Mutating a minibinder against a polymer-forming cytoskeletal protein

The binder covers a run of strands and loops near the C-terminal end of the target sequence, which comes from a polymer-forming cytoskeletal protein of a Leptospiraceae bacterium. This surface offers hydrophobic side chains, a few basic ones, and backbone groups available for hydrogen bonding. Every structure here is computed, and every verdict on binding comes from assessing a modelled interface, with nothing measured.

The target sequence: MYESKKFTKLGKSLTISDNQITVDEDLFIDCNVNASRIEANNKTIVIGENATVTGEIHGRVVQIIGKLTGNVNADHLIQIEETAELHGDVAAPLIKLASRCRFYGQINYT

The starting minibinder, 93 residues long: MKFEEAVSILKEMEEVIEIISPANNELDDDDFIGWILFKTKSGDKYFVNIFRKSVEVFKQNKKTGEWEEVDSAEASEEELKEAFKEILKKVLQ

Predicted starting complex, target first:
Amino acid sequence: MYESKKFTKLGKSLTISDNQITVDEDLFIDCNVNASRIEANNKTIVIGENATVTGEIHGRVVQIIGKLTGNVNADHLIQIEETAELHGDVAAPLIKLASRCRFYGQINYT
Amino acid sequence: MKFEEAVSILKEMEEVIEIISPANNELDDDDFIGWILFKTKSGDKYFVNIFRKSVEVFKQNKKTGEWEEVDSAEASEEELKEAFKEILKKVLQ
């Protein structure tokens, strides 16, 4: 599935309720979002280069390219890219930090 | 370098007082081996990304909480073990 930077994908599996966002598909966020929690059930969440996101993030794989404030939990992999700025704690079985990423927080194990 | 070899090297370092790594390291990635978080007697925290042919070492700034790469090495799978030891000697002195 190809995602374009020209739109935010909102699928039928999406639920927005009580400042929480839940999807059952891969989620690409390339805009500003302020939520308490964003979950992709067993799917990938990408915080795009044009995004500034606030909220607790949970997915199977979480890739951070843009800016995020909040904690990140991934069931498999967290990847923090060299362009990323992350303020919060991370936890996942696999964690990849890019050499020039801006990551502020604790690394928790599962 | 194998994941268990990296852990063994860290266990031999007198400066290292705590080693934390994931219990399950399953990854469908041909290059990435795993990560290790360790703490030293000085209270510093370090994070290691281990790949088949490279290793990257980060140190957390105690005042800001920022993780900064302090050294890395790229070597053959056979030579990476010694390269990692040399990095540790340099950054933990």
């Amino acid at each position: 599935m190809y995602e374009s930077k020209k739109f935010t994908k909102l699928g039928k599996s999406l639920t927005i309720s009580d400042n929480q966002i839940t999807v059952d598909e891969d989620l690409f966020i390339d805009c500003n979002v302020n939520a308490s929690r964003i979950e992709a059930n067993n799917k990938t969440i990408v915080i795009g280069e044009n995004a500034t996101v606030t909220g607790e993030i949970h997915g199977r794989v979480v890739q951070i390219i843009g800016k995020l404030t909040g904690n990140v939990n991934a069931d498999h992999l967290i990847q923090i890219e060299e362009t990323a700025e992350l303020h919060g704690d991370v936890a996942a079985p696999l964690i990849k930090l890019a050499s020039r990423c801006r990551f502020y927080g604790q690394i928790n194990y599962t | 370098m194998k994941f268990e070899e990296a852990v063994s090297i860290l266990k031999e370092m007198e400066e290292v007082i705590e080693i934390i790594s994931p219990a399950n390291n399953e990854l469908d990635d041909d290059d990435f081996i795993g990560w290790i978080l360790f703490k030293t007697k000085s209270g510093d925290k370090y994070f290691v990304n281990i790949f088949r042919k490279s290793v990257e070492v980060f140190k957390q700034n105690k005042k800001t909480g920022e993780w900064e790469e302090v050294d890395s090495a790229e070597a053959s799978e056979e030579e990476l073990k010694e390269a990692f030891k040399e990095i540790l000697k340099k950054v933990l002195q």

Mutations are always in the binder. Each design is made from the working design, the best so far, and compared with it. At the outset that is the starting sequence.

The first design is Phe47Tyr + Glu66Gln. Phe47, in the binder's third strand, lies against target Ile95, Leu97 and Ile107, while Glu66, in the fifth, rests on target Tyr104. The pair comes out far behind in the prediction, with no reliable placement on the target. Burying a hydroxyl among aliphatic side chains could be costly, though either mutation may be responsible.

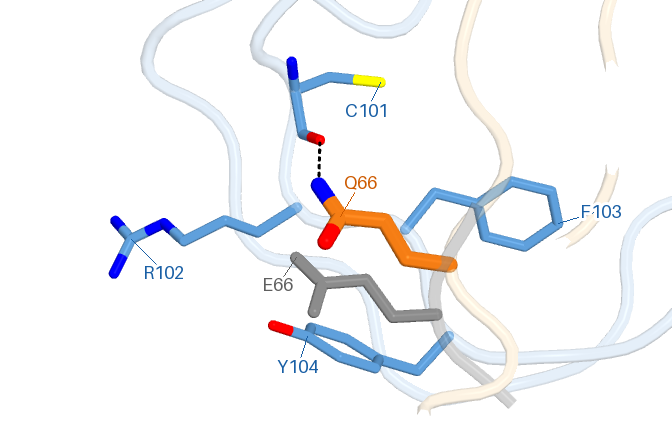
Glu66Gln, with the old side chain gray, the new one orange, and target Cys101, Arg102, Phe103 and Tyr104 blue. Here and below, any dashes link polar atoms that lie close in one sampled model; the description keeps to bonds found in a majority of the models.

Trp35Met + Phe47Tyr combines the same tyrosine with a second-strand change. Trp35 hydrogen-bonds to the backbone of target Pro93 and contacts target Leu94, Ile95, Ile107 and Tyr109. The predicted effect is strongly negative, and no convincing complex forms. Methionine lacks the indole's NH and broad face, which may compound any trouble at position 47.

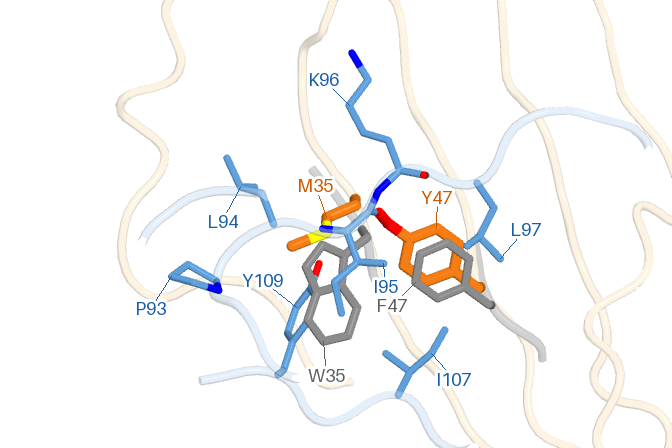
Trp35Met + Phe47Tyr beside target Pro93 through Leu97, Ile107 and Tyr109.

In Phe47Tyr + Glu69Asp, the partner mutation shortens a fifth-strand glutamate that touches target Ser99. This design also falls far behind in the prediction and has no dependable pose. With three different partners giving the same result, suspicion settles on the tyrosine.

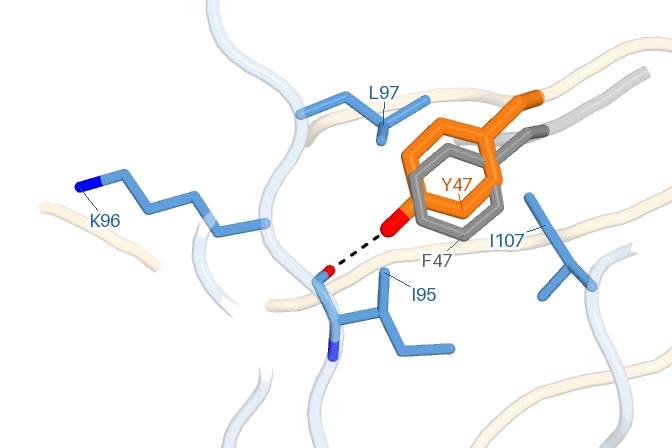
Phe47Tyr with target Ile95, Lys96, Leu97 and Ile107.

Asn25His + Leu27Val + Phe32Arg alters a binder loop. Asn25 grazes target Pro93 and Leu94, Leu27 meets target His76, and Phe32 covers target Leu94 and Lys96. The predicted effect is negative, leaving the binding mode uncertain. Arginine would put positive charge near the target's lysine in place of a flat ring, but its share cannot be separated out.

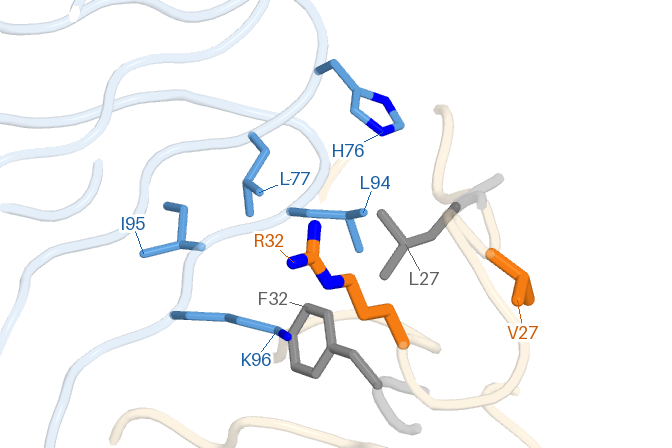
Leu27Val + Phe32Arg near target His76, Leu94 and Lys96.

Next is Phe58His + Glu66Trp. Phe58, in the binder's fourth strand, sits over target Leu97, Ala98 and Ser99, and Glu66 is the contact to target Tyr104. The design comes out behind in the prediction and cannot be placed with confidence. A polar imidazole may cover the leucine poorly, or the tryptophan may be too bulky.

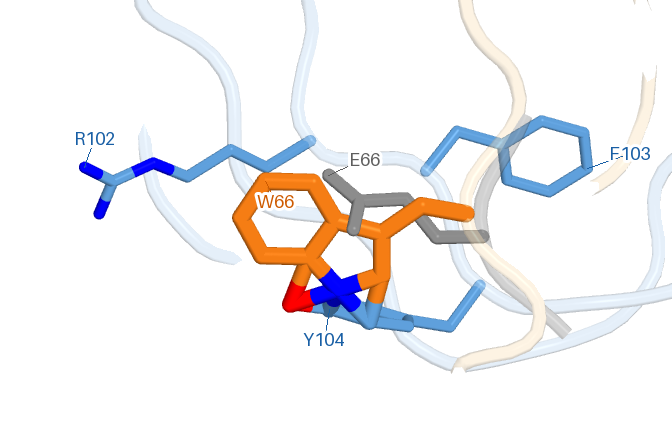
Glu66Trp alongside target Arg102, Phe103 and Tyr104.

Phe47Ser + Phe58Leu replaces both binder rings that contact target Leu97. Here the predicted effect is large and negative, with no trustworthy pose. Serine probably leaves the hydrophobic patch uncovered, and like tyrosine it brings a hydroxyl to a nonpolar site.

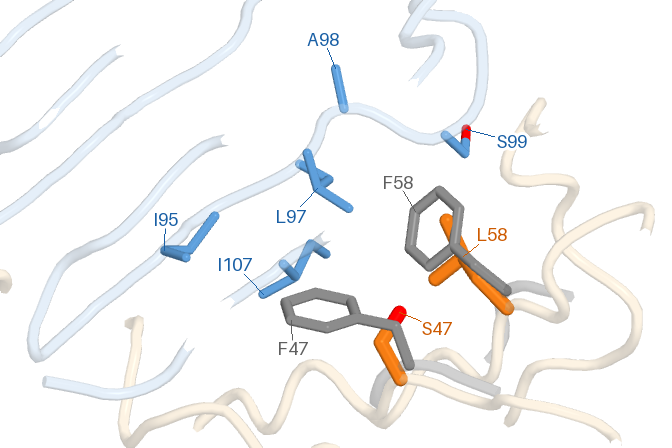
Phe47Ser + Phe58Leu with target Ile95, Leu97, Ala98, Ser99 and Ile107.

Gln60Ser + Trp67Val changes two binder residues, in the fourth and fifth strands, that hydrogen-bond to the backbone of target Gly105. Trp67 also pairs its main chain with target Phe103 and lays its ring against that residue and target Ile107. The prediction puts this design far behind, without a settled complex. Presumably the shorter side chains cannot reach these partners.

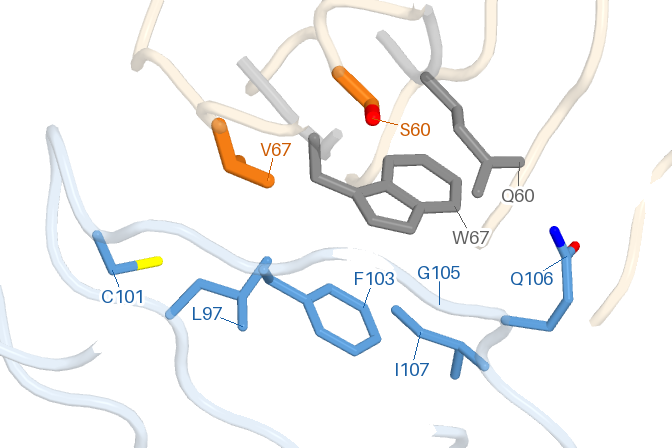
Gln60Ser + Trp67Val facing target Phe103, Gly105, Gln106 and Ile107.

Glu26Leu + Asn49Tyr pairs a loop position that has no steady target contact with a third-strand asparagine that hydrogen-bonds to the backbone of target Ile95 and Leu97. The predicted effect is sharply negative, and the pose is unreliable. Asn49Tyr is the likelier cause, since a compact amide can both donate to and accept from a strand in a way a long phenol cannot copy.

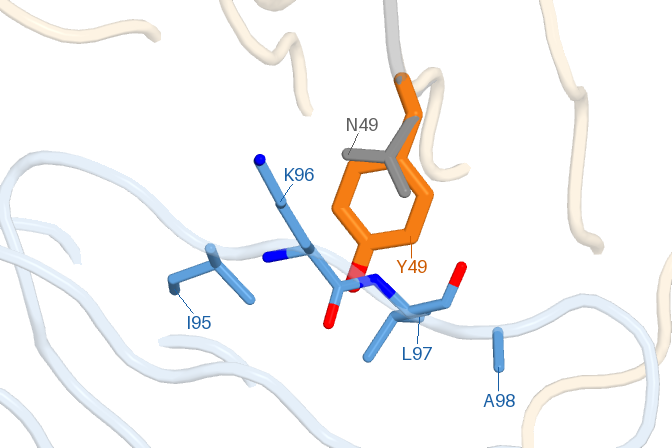
Asn49Tyr, laid onto the working design's pose, with target Ile95 through Ala98.

In Leu37Glu + Trp67Gln, the second-strand leucine only brushes target Ile107, while the tryptophan engages target Phe103, Gly105 and Ile107. This comes out far behind in the prediction, again with no clear placement. Glutamine can still hydrogen-bond, so the loss may reflect the missing aromatic surface, the new charge near the isoleucine, or both.

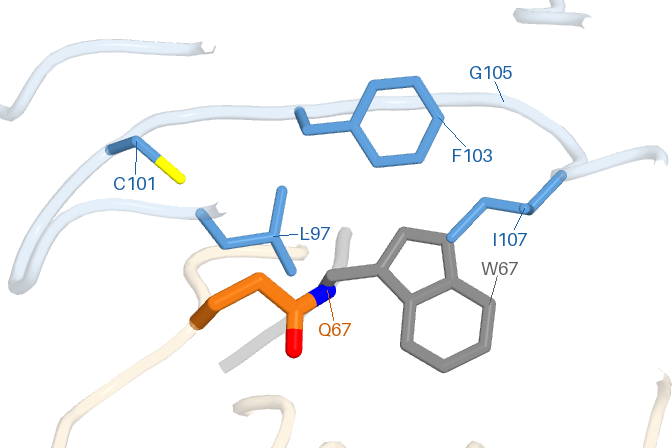
Trp67Gln among target Leu97, Cys101, Phe103, Gly105 and Ile107.

Phe47Tyr + Glu69Asn returns to the ring on target Ile95, Leu97 and Ile107 and the glutamate on target Ser99. The predicted effect is negative, though less severe than in the earlier Tyr47 designs. Removing the acid may soften the penalty, but there is no reliable pose to check this against.

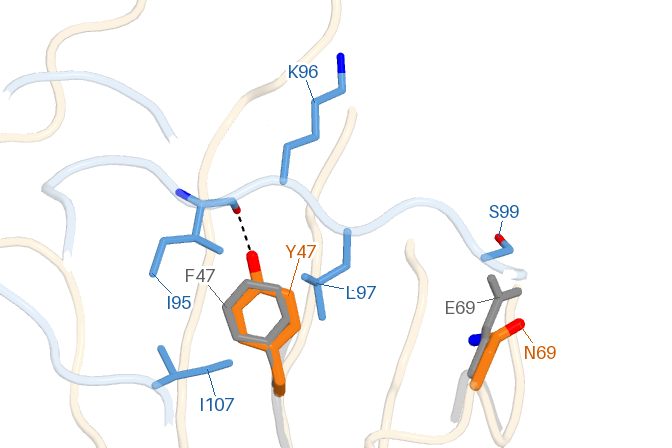
Phe47Tyr + Glu69Asn with target Ile95, Leu97, Ser99 and Ile107.

Ile20Glu + Glu66Arg, still on the starting sequence, changes a first-strand contact with target Tyr109 and reverses the charge beside target Tyr104. It comes out far ahead in the prediction and becomes the working design. Both new residues keep their tyrosine contacts. Arg66 also hydrogen-bonds to the backbone of target Arg100 and Cys101 and lies along target Arg102, while binder Phe51 gains contact with target Lys96. Arginine's reach and multiple donors, which neither glutamine nor tryptophan matches, plausibly explain the gain, although Glu20 may contribute.

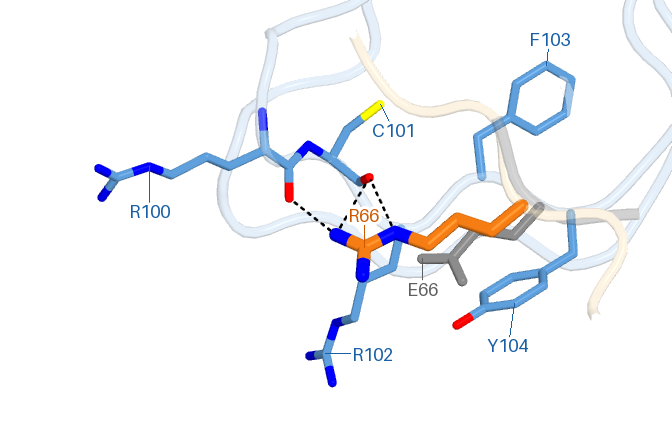
Glu66Arg with target Arg100 through Tyr104.

Ala23Lys + Gly65Leu + Glu69Phe follows. In the binder's first strand, Ala23 has no steady partner; in the fifth, Gly65 skims target Phe103, Tyr104 and Gly105, and Glu69 touches target Ser99. The predicted effect is positive, and all three are carried forward. Leu65 makes a main-chain hydrogen bond with target Gly105, Phe69 stays on target Ser99, and Lys23 just reaches target Tyr109. Replacing a flexible glycine may steady the strand for pairing, though no mutation is isolated.

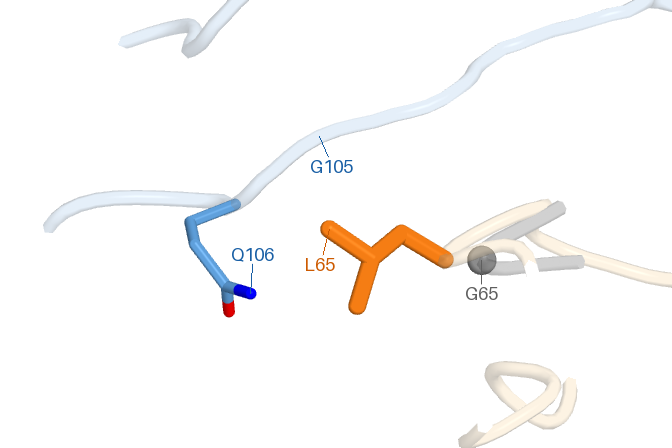
Gly65Leu next to target Gly105 and Gln106.

Gln60Tyr + Leu65Thr changes two binder residues bonded to the backbone of target Gly105. The design comes out about level in the prediction and is not kept. Thr65 retains the main-chain bond, and Tyr60 bonds to target Gln106 instead. Position 65 apparently needs a strand conformation more than it needs leucine.

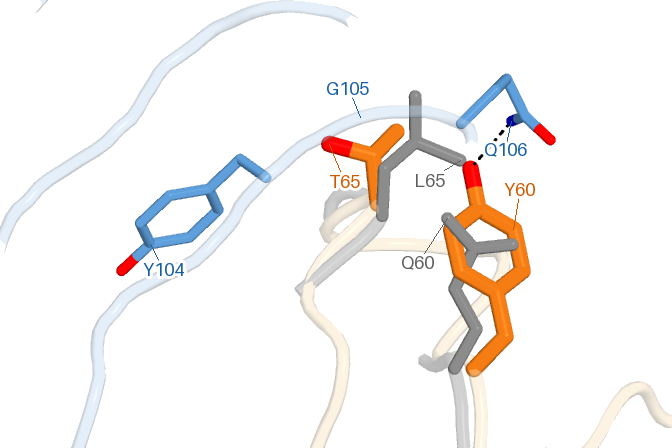
Gln60Tyr + Leu65Thr with target Tyr104, Gly105 and Gln106.

Asn24Asp + Lys45Glu introduces acids at a loop residue that lightly touches target Pro93 and a third-strand lysine that hydrogen-bonds to target Gln106. The predicted effect is roughly neutral, so the working design stands. Asp24 has no steady contact and Glu45 only grazes that glutamine, suggesting that the lysine's bond is worth little.

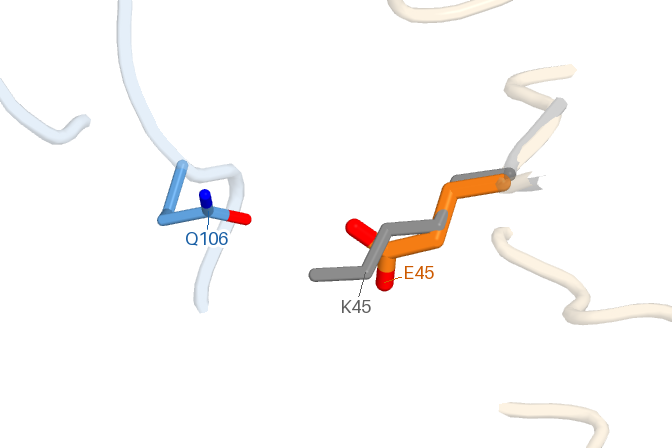
Lys45Glu opposite target Gln106.

In Pro22Gly + Val70Ile, the first-strand proline rests on target Pro93, and the fifth-strand valine has no steady target contact. The pair comes out ahead in the prediction, and both are kept. Gly22 barely reaches target Pro93 and Leu94, and Ile70 still has no regular partner. Elsewhere, binder Asn24 settles on target Leu94 and binder Glu26 on target His76, while binder Leu27 loses target Leu94 and binder Trp35 loses target Ile95 and Ile107. Glycine may let the loop reseat, but this trade of contacts does not clearly explain the gain.

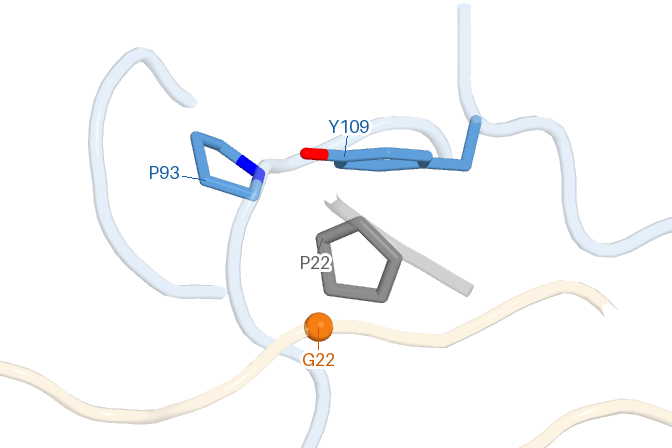
Pro22Gly near target Pro93 and Tyr109.

Asn49Tyr + Gln60Leu replaces two amides that bond to the target's backbone, the first at Ile95 and Leu97 and the second at Gly105. Asn49 by now also leans on target Lys96. The predicted effect is heavily negative, with no credible complex. Both Tyr49 designs fare alike, which points to the lost asparagine, although leucine at position 60 also gives up a hydrogen bond.

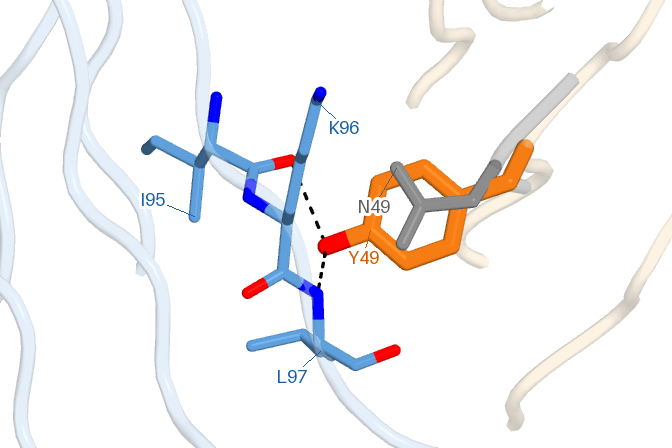
Asn49Tyr against target Ile95, Lys96 and Leu97.

The best design overall carries Ile20Glu + Pro22Gly + Ala23Lys + Gly65Leu + Glu66Arg + Glu69Phe + Val70Ile. It comes out far ahead of the start in the prediction, with a confidently modelled interface.

Its sequence: MKFEEAVSILKEMEEVIEIESGKNNELDDDDFIGWILFKTKSGDKYFVNIFRKSVEVFKQNKKTLRWEFIDSAEASEEELKEAFKEILKKVLQ

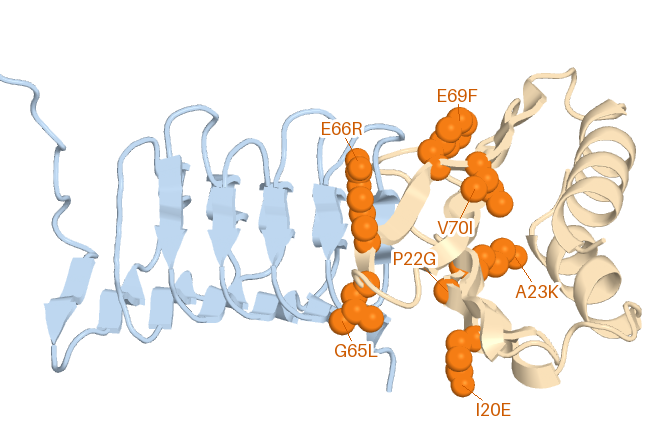
The final complex, with the target pale blue, the binder pale orange, and side chains that differ from the start as orange spheres.

Against this target, the predictions favor aromatic cover for the hydrophobic side chains combined with hydrogen bonds to the backbone. Binder Phe47, Phe58 and Trp67 cover the patch formed by target Ile95, Leu97, Phe103 and Ile107, while binder Phe32 and Trp35 cover target Leu94. Target Lys96 is met by binder Phe32 and Phe51 and a salt bridge from Asp29. For the backbone bonds, the favored binder keeps both tryptophans and has a small amide at 49, a hydrogen-bonding side chain with some reach at 60, a strand-compatible residue such as leucine or threonine at 65, and arginine at 66.

Binder positions 24 and 45 appear tolerant, and flexibility at 22 may help. The predictions disfavor designs with a hydroxyl at 47, a bulky ring at 49, or smaller or more polar replacements for the interface aromatics. Because every design changes several residues at once, each of these preferences is an inference, firmest where the same change recurs with different partners.